Substitutions in a nanobody against FAM72A

The target is protein FAM72A: MSTSNFKNKCVTQVNCIYCDSLLCTRGMKAVLLADTEIELFSTDMPPNRTVDFVAGCYSTESCKCKLRDIACLKCGNVVGYHVVAPCKPCLLSCNNGHFWMFNSEAVSTINRLDASGLNLLLWGDLPELEGSEDESPDSLSDEEYLR

The starting nanobody (VHH) is: QVQLQESGGGLVQAGGSLRLSCAASGNTDSISWTGWYRQAPGKERELVASIFSSGNTNYADSVKGRFTISRDNAKNTVYLQMNSLKPEDTAVYYCAARYYTGGLLNYLLRRRKLYWGQGTQVTVSS

Predicted structure:
């Protein structure tokens, strides 16, 4: 199952490249499905205390997803975007269920270590987030695609 | 283009209060983030407080609990209320703002230089 492929991905700490503020401790390296040259770090935990929205919503040329840019709460530089409303094709092909994206060129990252300090922390080692367990649609793709 | 004008600086005794204002004019519709910086003699400019149009704020540890940033969207003005002032708060205070355009444009088009005001002197005597 492609879901097991995410278990072996490293968990990353994501910092704003401009001011070094911590943005996220649960990053997952990924690539944009519409353009695999664009590298992203996605997360399942909303970065409510580290970013804010800027500008209005927009759609991409490649799909009808509704997106909104996010900026570092401290310095105001744009660091990524949030998928406010995924379009139906992207929702059906969603591979990791993450709706928060950091642009790799706007952040610096460090692979996190496990509790022993000797091994890389992997997504398979993380506890499940509160409240995510009972509403997962069975029809969502587990393949590694981002919106 | 955006123009920023600070006011409200001056001389105050330790323990006193001042309120700085940053009035924005020009094309202000796409400004969502405003910050107050300060620069003491011989030191680098540092961010002390920032605010988004949403009302979300951030503060440097050295001013938490003493300074409050706020905004009046109708006047396109951001305020810095400075209470319990200390001599180490003495600095030139600068207002800065970021202009945003949405889209999947490359990072260079999304990253904007700060627009700066001229600065206002705050001097806290002991």
């Amino acid at each position: 199952m492609s879901t097991s492929n995410f278990k072996n991905k490293c968990v990353t700490q994501v910092n704003c490249i401009y001011c070094d503020s911590l943005l996220c401790t649960r990053g997952m390296k990924a690539v944009l499905l519409a353009d695999t040259e664009i590298e992203l770090f996605s997360t399942d935990m909303p970065p409510n205390r580290t970013v804010d929205f800027v500008a209005g919503c927009y759609s991409t040329e490649s799909c009808k997803c509704k997106l909104r840019d996010i900026a570092c709460l401290k310095c105001g530089n744009v660091v990524g975007y949030h998928v406010v409303a995924p379009c139906k094709p992207c929702l059906l092909s969603c591979n990791n269920g993450h709706f928060w994206m950091f642009n790799s060129e706007a952040v610096s990252t460090i692979n996190r270590l496990d509790a022993s300090g000797l091994n890389l922390l992997l997504w398979g080692d993380l506890p499940e987030l509160e409240g995510s367990e009972d509403e997962s649609p069975d029809s969502l793709s587990d393949e590694e695609y981002l919106r | 283009q955006v123009q920023l004008q600070e006011s409200g600086g001056g001389l105050v005794q330790a323990g006193g209060s001042l309120r700085l204002s940053c009035a924005a004019s020009g094309n202000t519709d796409s400004i969502s983030w405003t910050g107050w910086y300060r620069q003491a003699p011989g030191k680098e400019r540092e961010l002390v407080a920032s605010i988004f149009s949403s009302g979300n704020t951030n503060y440097a540890d050295s001013v938490k609990g003493r300074f409050t940033i706020s905004r009046d969207n109708a006047k396109n003005t951001v305020y810095l209320q400075m209470n319990s002032l200390k001599p180490e708060d003495t600095a030139v205070y600068y207002c800065a703002a970021r202009y945003y355009t949405g889209g999947l444009l490359n990072y260079l088009l999304r990253r904007r230089k700060l627009y700066w005001g001229q600065g206002t002197q705050v001097t806290v005597s002991s």

The site centers on the target's Leu73–Val78 loop, flanked by strand residues Asp52, Ala71 and Cys72 and by Val54 in another loop. All three binder CDRs reach it, as does framework Leu47. Numbering is sequential along each chain and follows no antibody scheme. All structures and binding effects here are computed estimates that experiments would have to confirm.

Round 1. F52W+R98Y+Y107R changes CDR2 and CDR3. Binder Phe52 rests on target Asp52, Val54 and Ala71–Leu73, binder Arg98 hydrogen-bonds to the target's Cys75 backbone and Asn77, and binder Tyr107 lies against target Asn103. In predicted binding, the combination is a large step backward from the starting design, and it is dropped. No reliable pose emerges. Crowding at position 52 or lost hydrogen bonds at 98 could be responsible, but the effects cannot be separated.

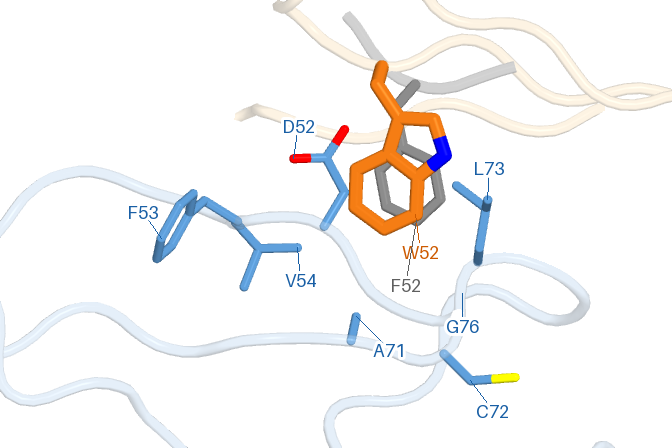
F52W near target Asp52, Val54 and Ala71–Leu73, with the old side chain gray, the new one orange and target residues blue. Throughout, dashed lines are the polar contacts of just the one model drawn; only those that persist from model to model count as bonds in the text.

Round 2. S54R replaces a CDR2 serine that hydrogen-bonds to target Asp52. The predicted effect on binding is strongly negative, and the starting design stays. The variant cannot be placed on the target with confidence. Arginine might seem a natural partner for aspartate, but this spot probably suits a short hydrogen-bond donor better than a long, bulky one.

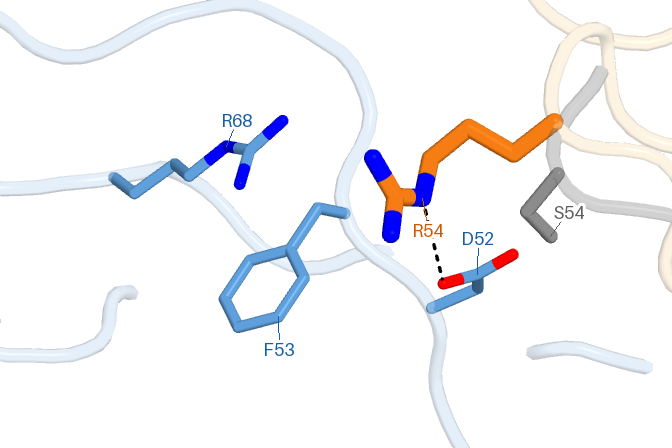
S54R near target Asp52, Phe53 and Arg68.

Round 3. N58Y changes a CDR2 asparagine that lies against target Lys74. Once it is made, the modelled interaction is greatly strengthened, and the variant becomes the running best. The tyrosine covers target Leu73 as well as Lys74. Its broad ring probably suits the nonpolar surface formed by the leucine and the lysine's hydrocarbon stem.

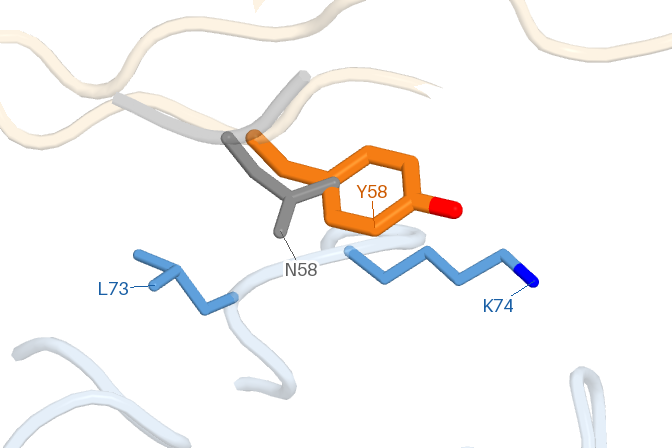
N58Y beside target Leu73 and Lys74.

Round 4. R112P replaces a CDR3 arginine with no persistent target contact. Engineered into the running best, it is predicted to tighten binding, and it is carried forward. The proline settles against target Asn77 and Val78, while binder Leu109 reaches target Ala106 and binder Arg111 hydrogen-bonds to Asn77. Proline restricts the backbone, so it may help shape the loop as well as add contact.

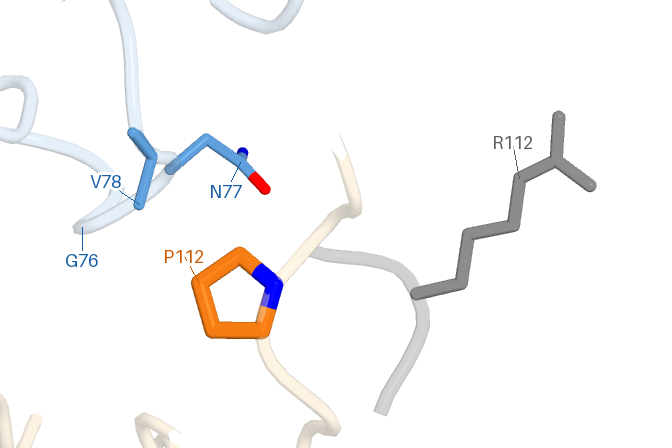
R112P near target Gly76, Asn77 and Val78, with the old binder laid onto the new pose.

Round 5. S32Y+Y99K+G103N changes CDR1 and CDR3. Binder Ser32 only grazes target Val54 and Ala55, binder Tyr99 has no lasting contact, and binder Gly103 skims target Tyr58 and Asp69. The bottom line is improved predicted binding, and all three substitutions are kept. Binder Tyr32 lies on target Val54 and Gly76 and hydrogen-bonds to the Gly76 backbone, a bond that binder Tyr100 gives up. Binder Asn103 meets target Tyr58, Lys99 makes no steady contact, and binder Asn106 gains a bond to the target's Ser59 backbone. Fuller coverage of the site may explain the gain, though no single substitution can be credited.

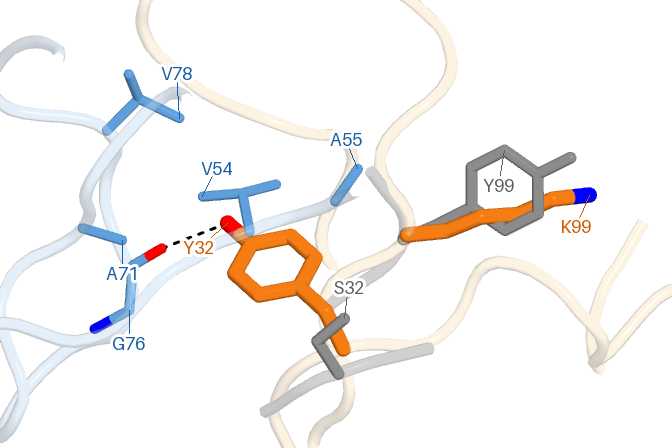
S32Y and Y99K, with target Val54, Ala55, Ala71, Gly76 and Val78.

Round 6. R111D reverses the charge of a CDR3 residue that leans on target Tyr18. The variant is predicted to bind about as well as the running best and is not adopted. The aspartate hardly reaches Tyr18, and binder Arg110 loses its backbone hydrogen bond with target Val78. Neither contact appears decisive here.

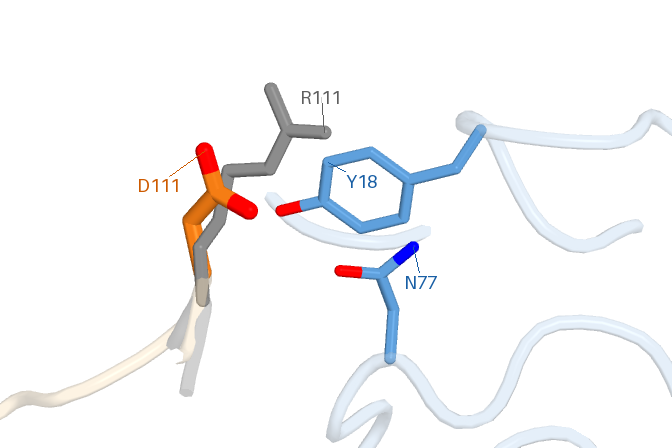
R111D near target Tyr18 and Asn77.

Round 7. S50D changes a CDR2 serine that hydrogen-bonds to the backbone of target Leu73 and Lys74. For computed binding, this is a step backward, so Ser50 stays. The aspartate makes only glancing contact, and binder Trp33 loses both its hydrogen bond and its packing with Lys74. A carboxylate cannot donate a hydrogen bond as a hydroxyl does, and it probably sits poorly against this backbone despite the nearby lysine.

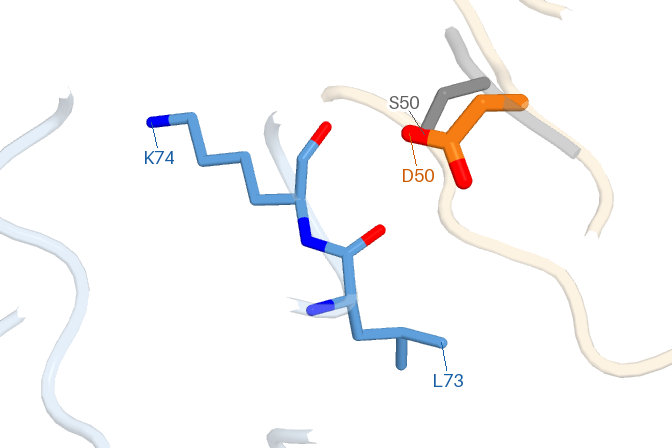
S50D beside target Leu73 and Lys74.

Round 8. R110Y replaces a CDR3 arginine that forms a salt bridge with the target's helical Glu105 and a backbone-to-backbone hydrogen bond with Val78. The expected effect on binding is neutral, and the running best is unchanged. The tyrosine rests on Val78 without either bond, while binder Arg111 picks up a hydrogen bond to target Asn77. The salt bridge may be worth little, or the new contacts may offset its loss.

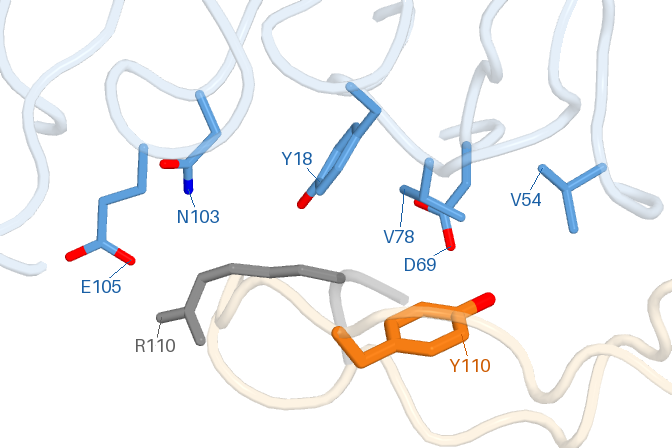
R110Y among target Tyr18, Val78 and Glu105.

Round 9. Y58R replaces the CDR2 tyrosine covering target Leu73 and Lys74. With it in place, the modelled interaction is undermined, and the tyrosine is retained. The arginine still touches both residues and adds a hydrogen bond to target Ser21. A flexible, positive chain next to Lys74 is probably a poorer cover than a flat ring, even with that extra bond.

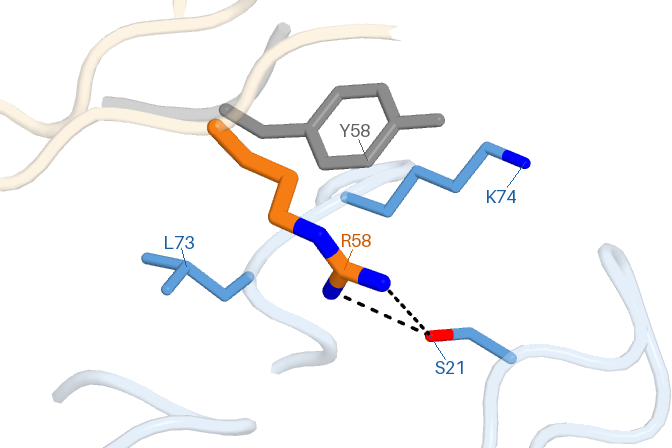
Y58R near target Ser21, Leu73 and Lys74.

Round 10. R98P changes the CDR3 arginine that lies on target Gly76 and hydrogen-bonds to Asn77 and the Cys75 backbone. It is predicted to loosen binding and is not carried forward. The proline only brushes Gly76, and binder Tyr58, Tyr100 and Leu105 also lose contacts, although Pro112 gains some. Proline has neither arginine's reach nor its hydrogen-bond donors, and it may also distort the base of CDR3.

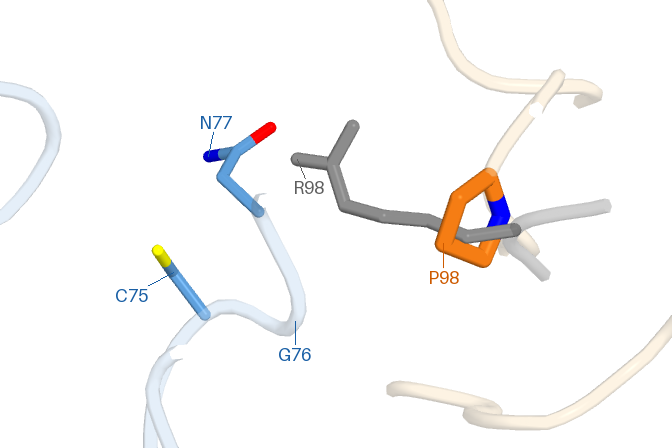
R98P near target Cys75, Gly76 and Asn77.

Round 11. Y32F removes the hydroxyl from the CDR1 tyrosine that lies on target Val54 and Gly76 and bonds to the Gly76 backbone. On balance, predicted binding is unaffected, and Tyr32 stays. Phenylalanine keeps the packing without the hydrogen bond, suggesting that whatever this position contributes comes mainly from the ring.

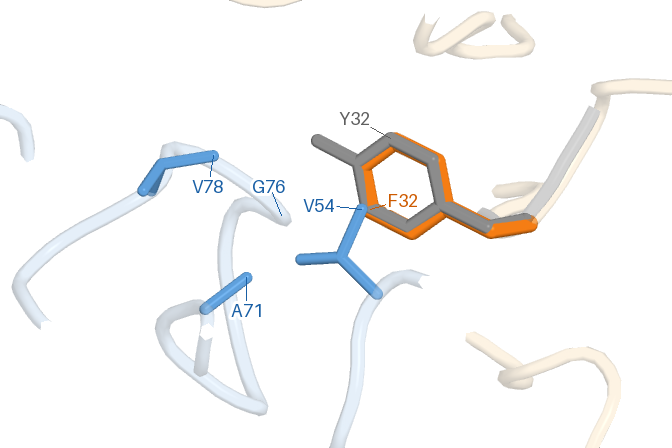
Y32F near target Val54, Ala71, Gly76 and Val78.

Round 12. S50D+Y100R+L109D introduces charges in CDR2 and CDR3. Binder Ser50 bonds to the target's Leu73–Lys74 backbone, binder Tyr100 covers target Val54 and Ala55 and hydrogen-bonds to Asp69, and binder Leu109 just reaches target Val78. The variant is predicted to bind far worse and is discarded. It yields no dependable pose. S50D is unfavorable alone, and charges beside the valines may add to the cost, but neither CDR3 substitution is tested separately.

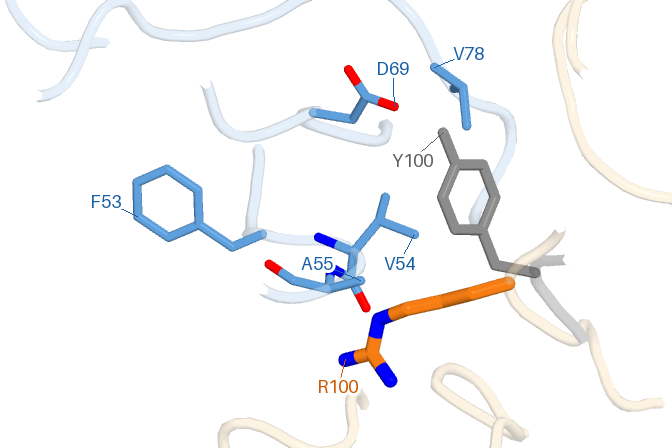
Y100R near target Val54, Ala55 and Asp69, with the variant laid onto the earlier design's pose.

Round 13. Y58P replaces the binder tyrosine that spans target Leu73 and Lys74. In terms of modelled binding, it is a major step backward, and the running best stands. The proline touches only Leu73, while binder Trp33 loses its hold on Lys74 and binder Tyr32 comes off target Gly76. Proline is probably too short to cover the lysine and may disturb the binder's backbone, which would explain losses as far away as CDR1.

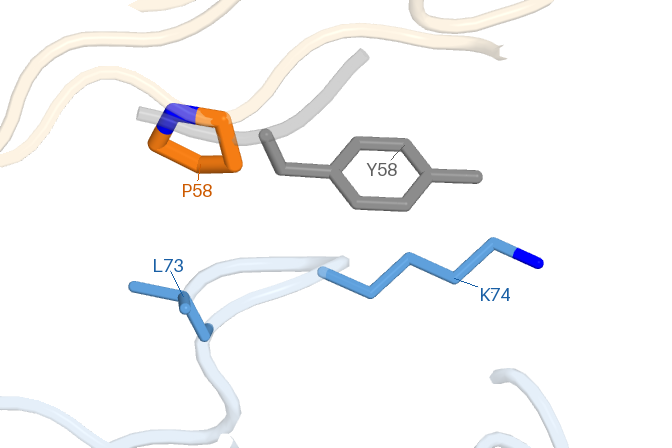
Y58P beside target Leu73 and Lys74.

Round 14. N56Y changes a CDR2 asparagine that touches and hydrogen-bonds to target Asp52. The computed effect on binding is negative, so Asn56 remains. The tyrosine lies against Asp52 and reaches target Leu73, but the hydrogen bond is gone. Added nonpolar contact apparently does not repay taking a polar partner from the carboxylate.

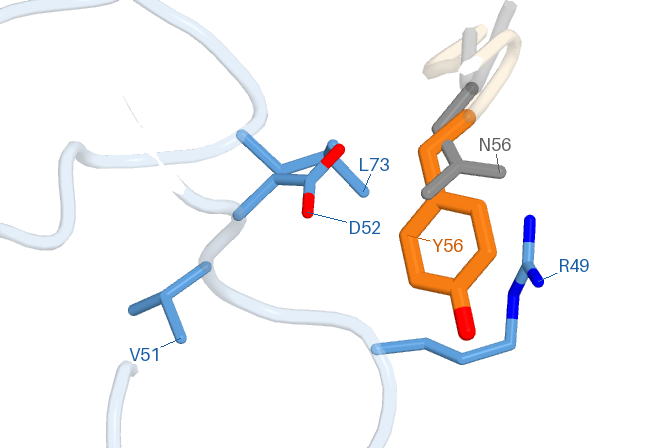
N56Y near target Arg49, Val51, Asp52 and Leu73.

Round 15. Y32W+S54I+R111Y changes all three CDRs. Binder Tyr32 sits on target Val54 and Gly76, binder Ser54 bonds to target Asp52, and binder Arg111 leans on target Tyr18. Once these substitutions are made, the predicted interaction is weakened, and none is kept. Trp32 retains the Gly76 backbone bond and reaches target Val78, Ile54 touches Asp52 without a hydrogen bond, and Tyr111 has no stable contact. The pose shifts, with CDR3 gaining contact at target Tyr58 and Thr60 while binder Trp33, Ser50 and Tyr58 lose contacts at Leu73 or Lys74. A cost from losing Ser54 would fit round 2, but it is not isolated here.

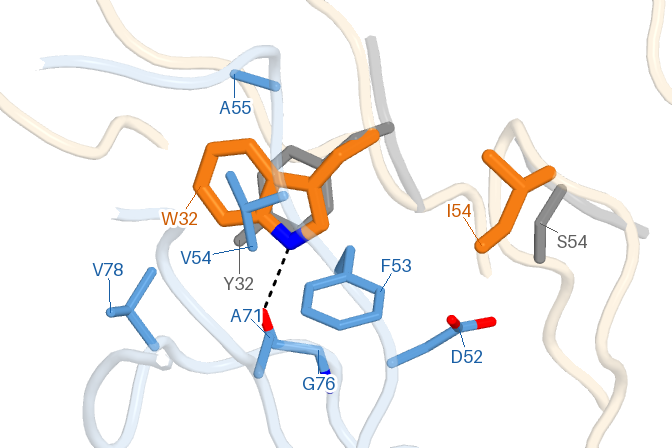
Y32W and S54I near target Asp52, Val54, Gly76 and Val78.

The best design overall comes from round 5 and carries S32Y+N58Y+Y99K+G103N+R112P. It is predicted to bind far better than the start, with a confidently modelled interface. Its sequence is: QVQLQESGGGLVQAGGSLRLSCAASGNTDSIYWTGWYRQAPGKERELVASIFSSGNTYYADSVKGRFTISRDNAKNTVYLQMNSLKPEDTAVYYCAARKYTGNLLNYLLRRPKLYWGQGTQVTVSS

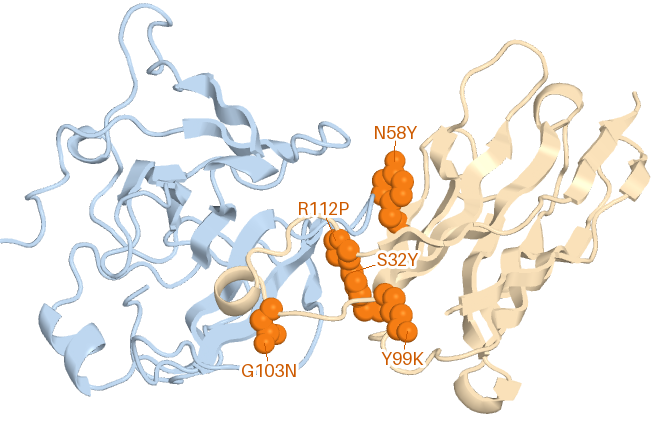
The final complex, with the target pale blue, the binder pale orange and side chains that differ from the start shown as orange spheres.

The predictions favor a binder that covers the target's Leu73–Val78 loop and hydrogen-bonds to its backbone. Binder position 58 does best with a tyrosine ring over Leu73 and Lys74. Ser50 and Arg98 supply donors to the loop, one short and one long, and Pro112 is favored beside Val78. At target Asp52, the preference is for the small polar side chains of binder Ser54 and Asn56.

Tyrosine and phenylalanine serve about equally at binder position 32, over target Val54 and Gly76. Binder Trp33, Phe52 and Tyr100 add aromatic packing, and Asn103–Asn106 extend the interface toward target Tyr58–Thr60, Asp69 and Tyr81, though none of these binder residues is tested alone. Binder positions 110 and 111 each tolerate the single substitution tried there.

The predictions argue against aspartate at binder position 50, bulky side chains at 54 or 56, arginine at 58, and proline at 58 or 98. They also give no support to adding a charge merely because an opposite one lies nearby on the target.